The target is a Uri superfamily endonuclease from Cohaesibacter.

Target sequence: MPQSHILAHKPLAAALEALPVPVFKGNRRALVKCPNAGGVYLVAMILPRRTKILRPTPAILPPGLYVYVGSAHGPGGLRARLARHLAKEKSVRWHVDQLTIRASSLHVWAWLDGSECALAAHLASQDAFSIPQPGFGSSDCTSCESHLFMSPLG

Starting binder: SIKEEMQELEQEIHNPVEELEKEIEEQGLEGMDEEVVERFQKIYEQKKAEFEEIYQEAVDQGLDSSIEDVAQDAEGLLLFMKYLLEFIEEN

Structure prediction before any mutation:
Amino acid sequence: MPQSHILAHKPLAAALEALPVPVFKGNRRALVKCPNAGGVYLVAMILPRRTKILRPTPAILPPGLYVYVGSAHGPGGLRARLARHLAKEKSVRWHVDQLTIRASSLHVWAWLDGSECALAAHLASQDAFSIPQPGFGSSDCTSCESHLFMSPLG
Amino acid sequence: SIKEEMQELEQEIHNPVEELEKEIEEQGLEGMDEEVVERFQKIYEQKKAEFEEIYQEAVDQGLDSSIEDVAQDAEGLLLFMKYLLEFIEEN
Repeated sequence: MPQSHILAHKPLAAALEALPVPVFKGNRRALVKCPNAGGVYLVAMILPRRTKILRPTPAILPPGLYVYVGSAHGPGGLRARLARHLAKEKSVRWHVDQLTIRASSLHVWAWLDGSECALAAHLASQDAFSIPQPGFGSSDCTSCESHLFMSPLG
Repeated sequence: SIKEEMQELEQEIHNPVEELEKEIEEQGLEGMDEEVVERFQKIYEQKKAEFEEIYQEAVDQGLDSSIEDVAQDAEGLLLFMKYLLEFIEEN
């Protein structure tokens, strides 16, 4: 699945148009340009096939476009966190790893300002996006149902 | 403590990452000395092995959320270092 499939997804493009210009965007090849700073981000993933996950609750995710919302406030900042999400070879350790390791393509957007919860609320407000797994990635946010969103490809 | 060990490892990874970025900026990809690149490759492999040992100890003792946060950052820096080394190799 080429990167253009993510960028051609009209509901995602519309959601992004309502946001400020990102400080960083791209796939793994662009990481050298990622600033050494903290911030918030979106990870878009294409799951081309039914994908089994075990956590937070066992489920089978349908094929589609998935968007994960996160933040990076540790010493490594955005580039360390995004490098992990975009890595092709890694041990599955966190919820989102179950998806990124299986994704046929990945693309990220990052901002220096904003909140993880505000980004999640923004995606939740988009009619084209739904929550496939409540509690996914939201343990640090008491107001959000999930930080993982899904939209059909077609 | 395991958390302190992982924090120390993260700090130890920061320095070679910054050095590698400085070398890329100053010398460019075509100007990188193979001996320098091999030295950073060895540092990466050493730090990766240290990470896996500390992480396995944390799992054995019942991994908690505060250790998970530090581990995620440390592994992220390792993967960024790996990315830089691969980026050099591809050019």

All structures and binding outcomes here are computed predictions, not measurements.

## Step 1: Q72E, F80E, Y83L

In the starting binder, our first baseline, Q72 rests on target R81 and W94, and F80 on target L31, R79 and A83. Binder Y83 lies against target R28, R29, L31 and V32, hydrogen-bonding to their backbone. Built from this baseline, the variant is predicted to be the weaker binder.

E72 and E80 form salt bridges with target R81 and R79, but E80 leaves target L31 and L83 loses the hydrogen bonds. Lost packing may outweigh the new charge pairs, though no swap is isolated.

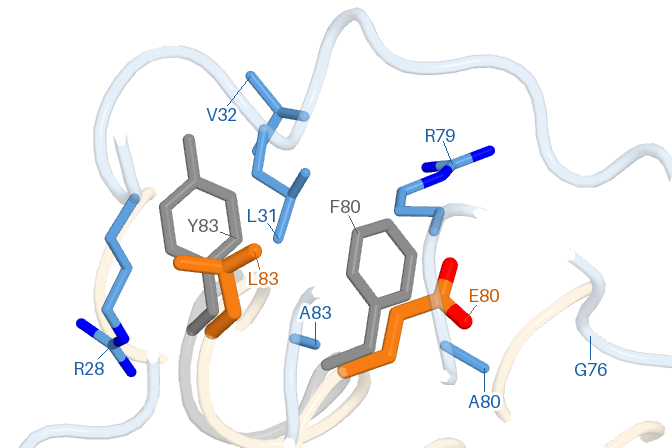
Y83L and F80E near target L31, V32 and R79, with old side chains gray, new ones orange and target residues blue. Here and below, any dashes link polar atoms that lie close in one sampled model; a bond that most other predictions lack is treated as absent in the text.

## Step 2: G76F

Binder G76, in helix 3, grazes target A80, A83 and R84. The prediction flags G76F as probably far looser than the baseline.

The variant cannot be placed reliably, so its contacts are unknown. Glycine has no side chain, and a ring probably cannot fit where the helix passes so close to the target.

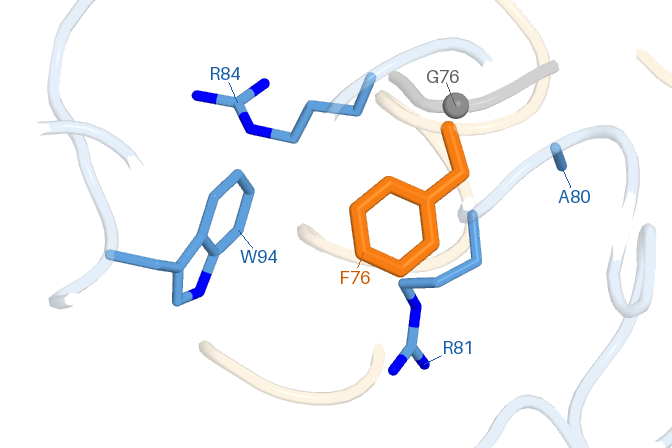
G76F with target A80, R81, R84 and W94.

## Step 3: L79D

Binder L79 leans on target A83, R84 and A87. So, L79D versus the baseline: the variant is predicted to bind tighter, and it becomes the new baseline.

D79 stays against target A83 and R84 and adds a salt bridge to R84, although binder K82 loses its bridge to target E89. A carboxylate likely suits this positively charged spot better than leucine does.

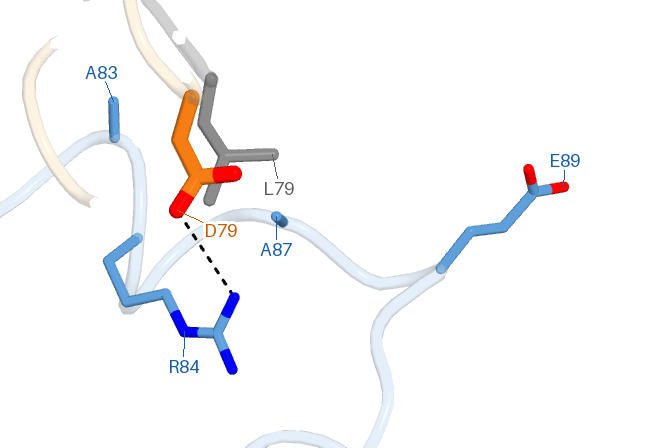
L79D with target A83, R84, A87 and E89.

## Step 4: D73Y, Y83H

Binder D73 pairs with target R81, while Y83 hydrogen-bonds to the target backbone between R28 and V32. With these swaps, predicted affinity falls sharply.

Y73 hydrogen-bonds to target R81 and the backbone of H73 and G74, but the salt bridge is gone. Binder H83 loses tyrosine's hydrogen bonds and its contact with target V32. Either swap could be responsible; new contacts do not guarantee a gain.

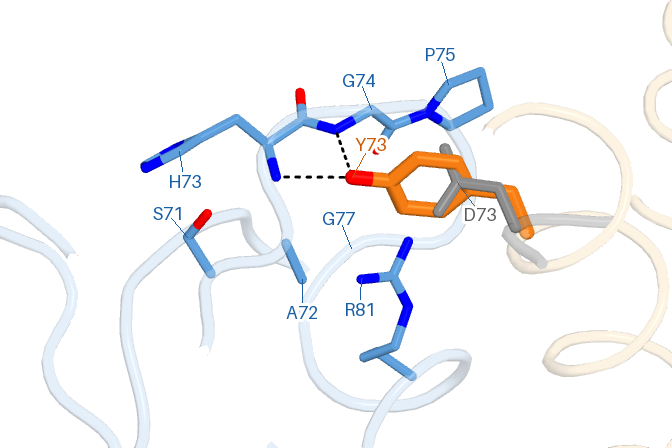
D73Y with target H73, G74, P75 and R81.

## Step 5: E10S, L77V

Binder E10, in helix 1, touches target P75, and binder L77 covers target G76 and A80. When both swaps are applied, predicted binding should persist about unchanged.

The shorter side chains only skim those partners, which suggests that neither original contact contributes much. Ties are not carried forward, so the baseline stays.

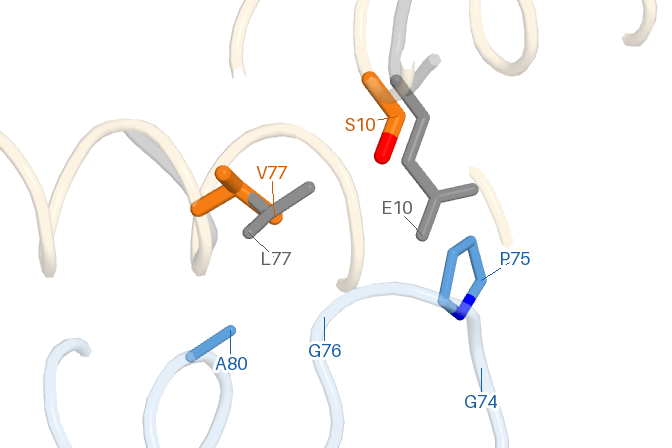
L77V and E10S with target P75, G76 and A80.

## Step 6: Y83L, F87W

Binder Y83 holds the target backbone from R28 to V32, and F87 touches target V32. Following these swaps, the target is expected to be bound about as well as by the baseline.

L83 meets target R28 and L31 without hydrogen bonds, and W87 stays on V32. Tyrosine's bonds therefore seem dispensable here, which shifts suspicion in step 1 toward the glutamates.

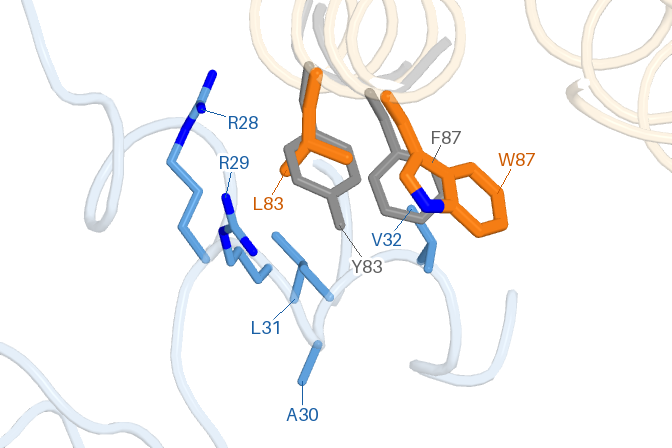
Y83L and F87W with target R28, L31 and V32.

## Step 7: E10M, H14Y, F80M

Binder E10 and H14 contact target P75, with H14 also bonding to its backbone, and F80 sits among target L31, R79 and A83. Built from the baseline, this variant is modelled as neither stronger nor weaker.

M10 stays on target P75, Y14 merely brushes target G76, and M80 settles on target R79 and A80. Flexible, nonpolar methionine may be an adequate substitute for the ring.

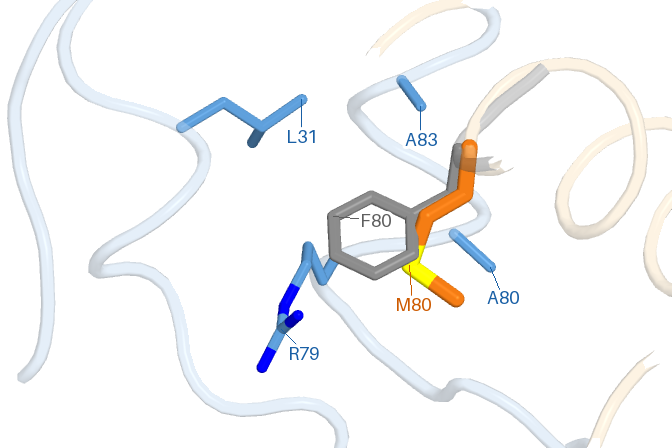
F80M with target L31, R79, A80 and A83.

## Step 8: E21L, Q72M

Binder E21 forms a salt bridge with target R79, and Q72 lies against target R81 and W94. This pair is flagged as probably indistinguishable from the baseline in predicted binding.

L21 gives up the bridge, while M72 keeps glutamine's partners. Either both swaps matter little, or a loss at one offsets a gain at the other.

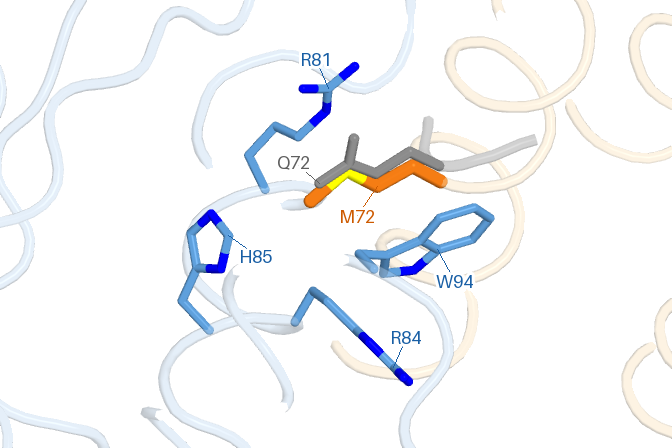
Q72M with target R81, R84, H85 and W94.

## Step 9: E8A, E10A

Binder E8 has no lasting contact with the target, while E10 touches target P75. So, the double alanine variant versus the baseline: it is computed to bind tighter, and both swaps are kept.

A10 still meets target P75. Elsewhere, binder H14 gains a hydrogen bond to target N36, and the backbone of binder D69 gains one to target R81. Trimming the glutamates may let the helices settle differently, but contacts at the swapped positions do not explain the gain.

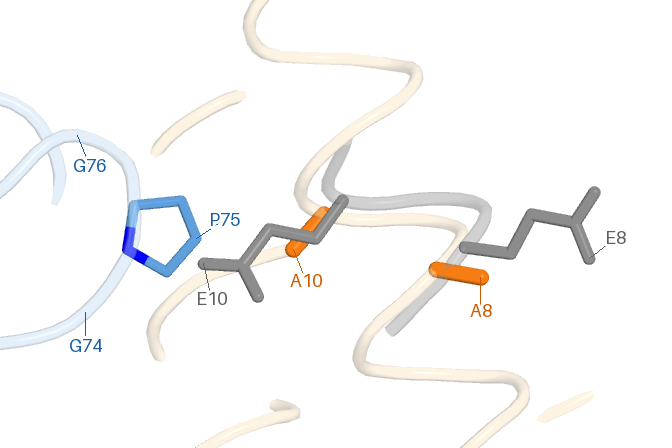
E10A and E8A with target G74, P75 and G76.

## Step 10: Q72M, L77N, F87M

Binder Q72 contacts target R81 and W94, L77 covers target P75, G76 and A80, and F87 now has no steady partner. With these swaps, predicted affinity rises, and all three join the baseline.

M72 keeps the same neighbors, N77 hydrogen-bonds to the backbone of target P75, and M87 reaches target V32. An amide plausibly suits the exposed loop backbone, and methionine the nonpolar surfaces, but the credit cannot be divided.

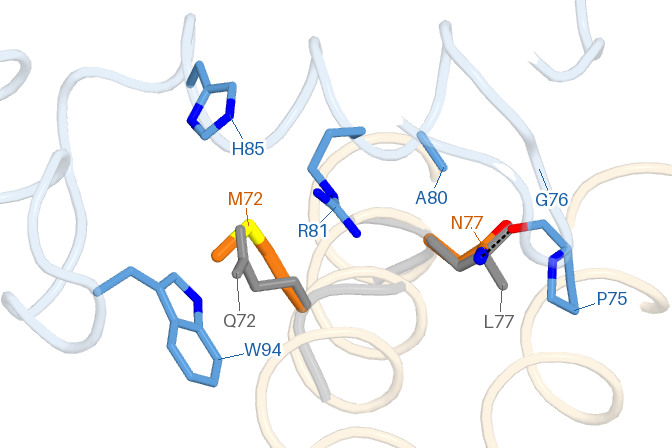
Q72M and L77N with target P75, R81 and W94.

## Step 11: Y55V

Binder Y55, in helix 2, rests against target R93 and W94. When Y55V is applied, modelled binding should hold roughly steady.

Valine hardly reaches target R93, so the ring's packing appears to add little.

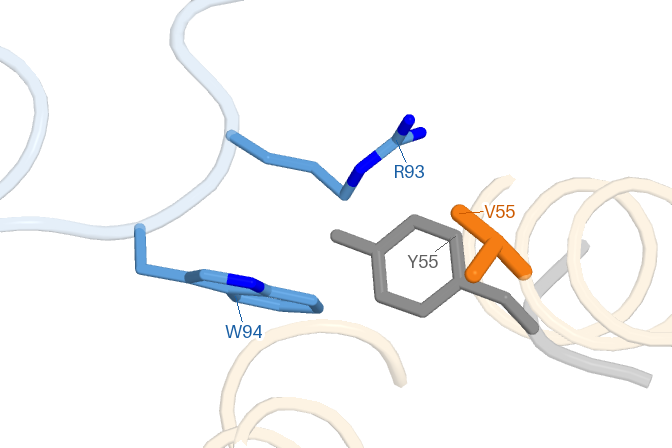
Y55V with target R93 and W94.

## Step 12: D73N, K82E

Binder D73 pairs with target R81, and K82 only grazes target E89. Following these swaps, the target is predicted to be held about as well as by the baseline.

N73 trades the salt bridge for hydrogen bonds to the backbone of target H73 and P75, which may compensate. E82 finds no steady partner.

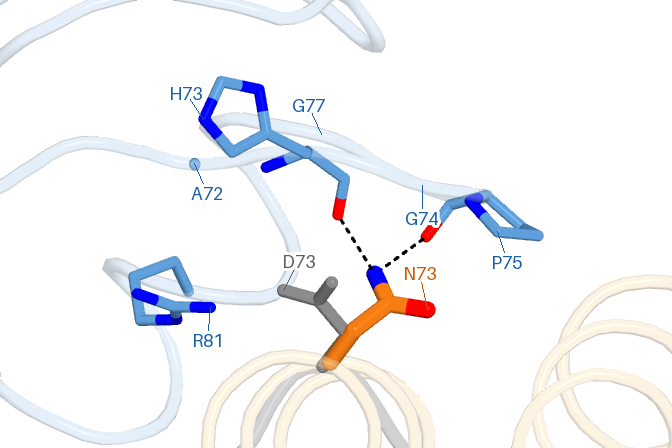
D73N with target H73, G74, P75 and R81.

## Step 13: E68W, M72Y

Binder E68 and M72 both lie against target W94, with M72 also touching target R81. The variant built from this baseline is predicted to be a far weaker binder.

No dependable bound structure emerges. Two bulky rings may overcrowd the space around target W94, though either alone might suffice.

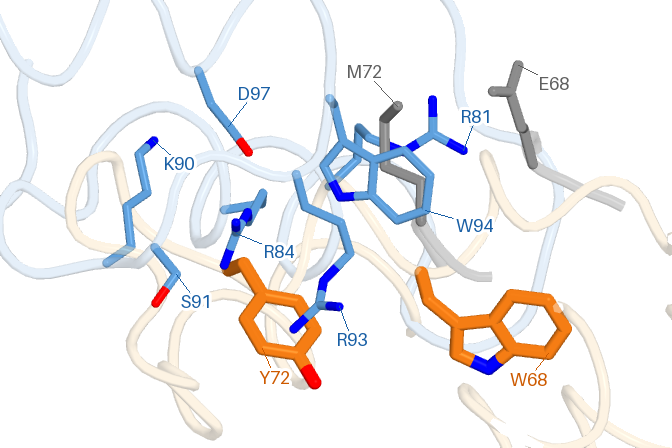
M72Y and E68W, laid onto the earlier design's pose, with target R81, R93 and W94.

## Step 14: D69T

Binder D69 engages target R81 through a salt bridge and a backbone hydrogen bond. The prediction flags D69T as probably no different from the baseline.

T69 keeps only the backbone bond. The charge seems expendable, perhaps because binder D73 also pairs with that arginine.

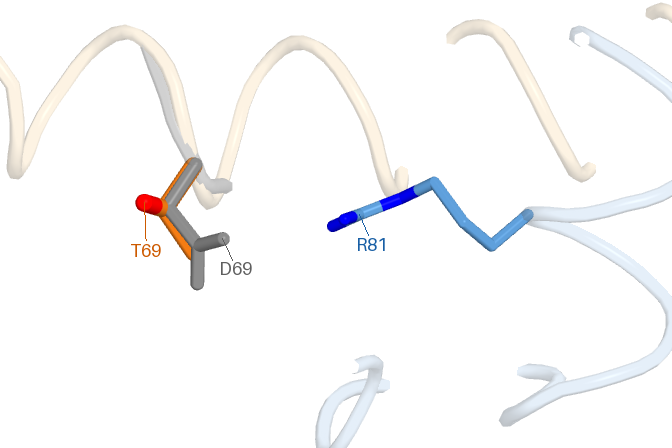
D69T with target R81.

## Step 15: A10I, Q11I, Y83I

Binder A10 and Q11 touch target P75. Binder Y83 contacts target R28, L31 and V32 and bonds to the backbone of R28 and R29. So, this variant versus the baseline: it is expected to bind much more weakly.

I10 stays on target P75, I11 scarcely reaches it, and I83 retains only target R28. Hydrogen bonds from binder H14 and E75 to target N36 and W94 also vanish. Isoleucine branches close to the backbone and may fit poorly where leucine is tolerated at 83, but the helix 1 swaps could also be responsible.

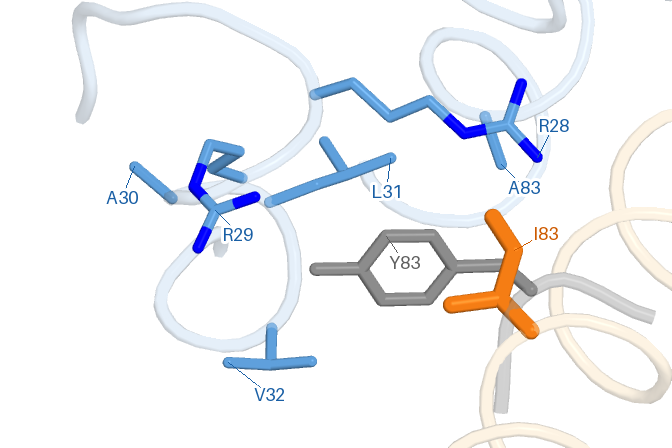
Y83I with target R28, R29, L31 and V32.

## Step 16: E21K, F80L

Binder E21 pairs with target R79, and F80 nestles against target L31, R79 and A83. With these swaps, computed affinity drops steeply.

K21 puts a positive charge beside target R79, L80 loses target A83, and binder helix 1 loses its packing against target P75. Since losing the bridge is tolerated in step 8, repulsion is a plausible cause, although F80L may contribute.

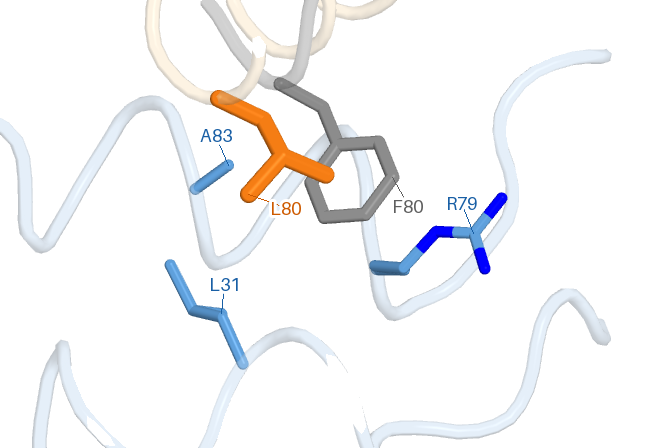
F80L with target L31, R79 and A83.

## Step 17: Y55F, Y83L

Binder Y55 touches target R93 and W94, while Y83 bonds to the backbone of target R28 and R29. When both swaps are applied, predicted binding should stay about the same.

F55 keeps its partners, L83 lies against target R28, R29 and L31, and binder E90 gains a salt bridge to target R29. Neither hydroxyl seems essential, though the new bridge may mask a loss.

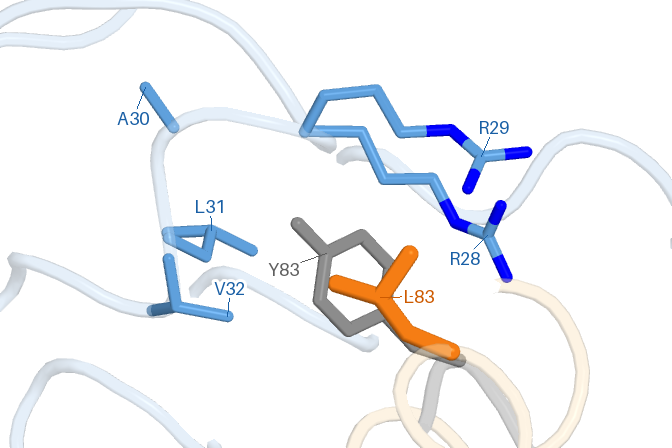
Y83L with target R28, R29, L31 and V32.

## What this target wants

The best design is the baseline from step 10. It carries E8A, E10A, Q72M, L77N, L79D and F87M, and is predicted to bind far better than the start, with a confidently modelled interface.

Final binder: SIKEEMQALAQEIHNPVEELEKEIEEQGLEGMDEEVVERFQKIYEQKKAEFEEIYQEAVDQGLDSSIEDVAMDAEGNLDFMKYLLEMIEEN

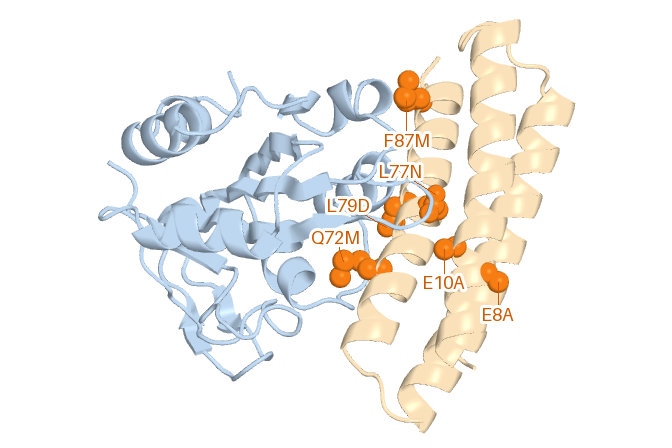
The final complex, with the target pale blue, the binder pale orange and side chains changed from the start as orange spheres.

The predictions favor an acidic binder face against this arginine-rich site, with helix 3 carrying most of the interface. Aspartate at binder 79, facing target R84, is the only gain traced to a single swap. Binder E21, E52, D69, D73, E75 and E86 also pair with target arginines, though threonine at 69 or asparagine at 73 does about as well.

Between the charges, the predictions favor nonpolar packing: methionine at binder 72 against target W94, phenylalanine or methionine at 80, tyrosine or leucine at 83, and methionine at 87. Near target P75, they favor alanine at binder 10 and asparagine at 77. These preferences come from combined swaps and are less certain.

They argue against bulk at binder 76, where glycine is best left in place, and against large rings at 68 and 72 together. More tentatively, they disfavor lysine at binder 21, tyrosine at 73, glutamate or leucine at 80, and histidine or isoleucine at 83.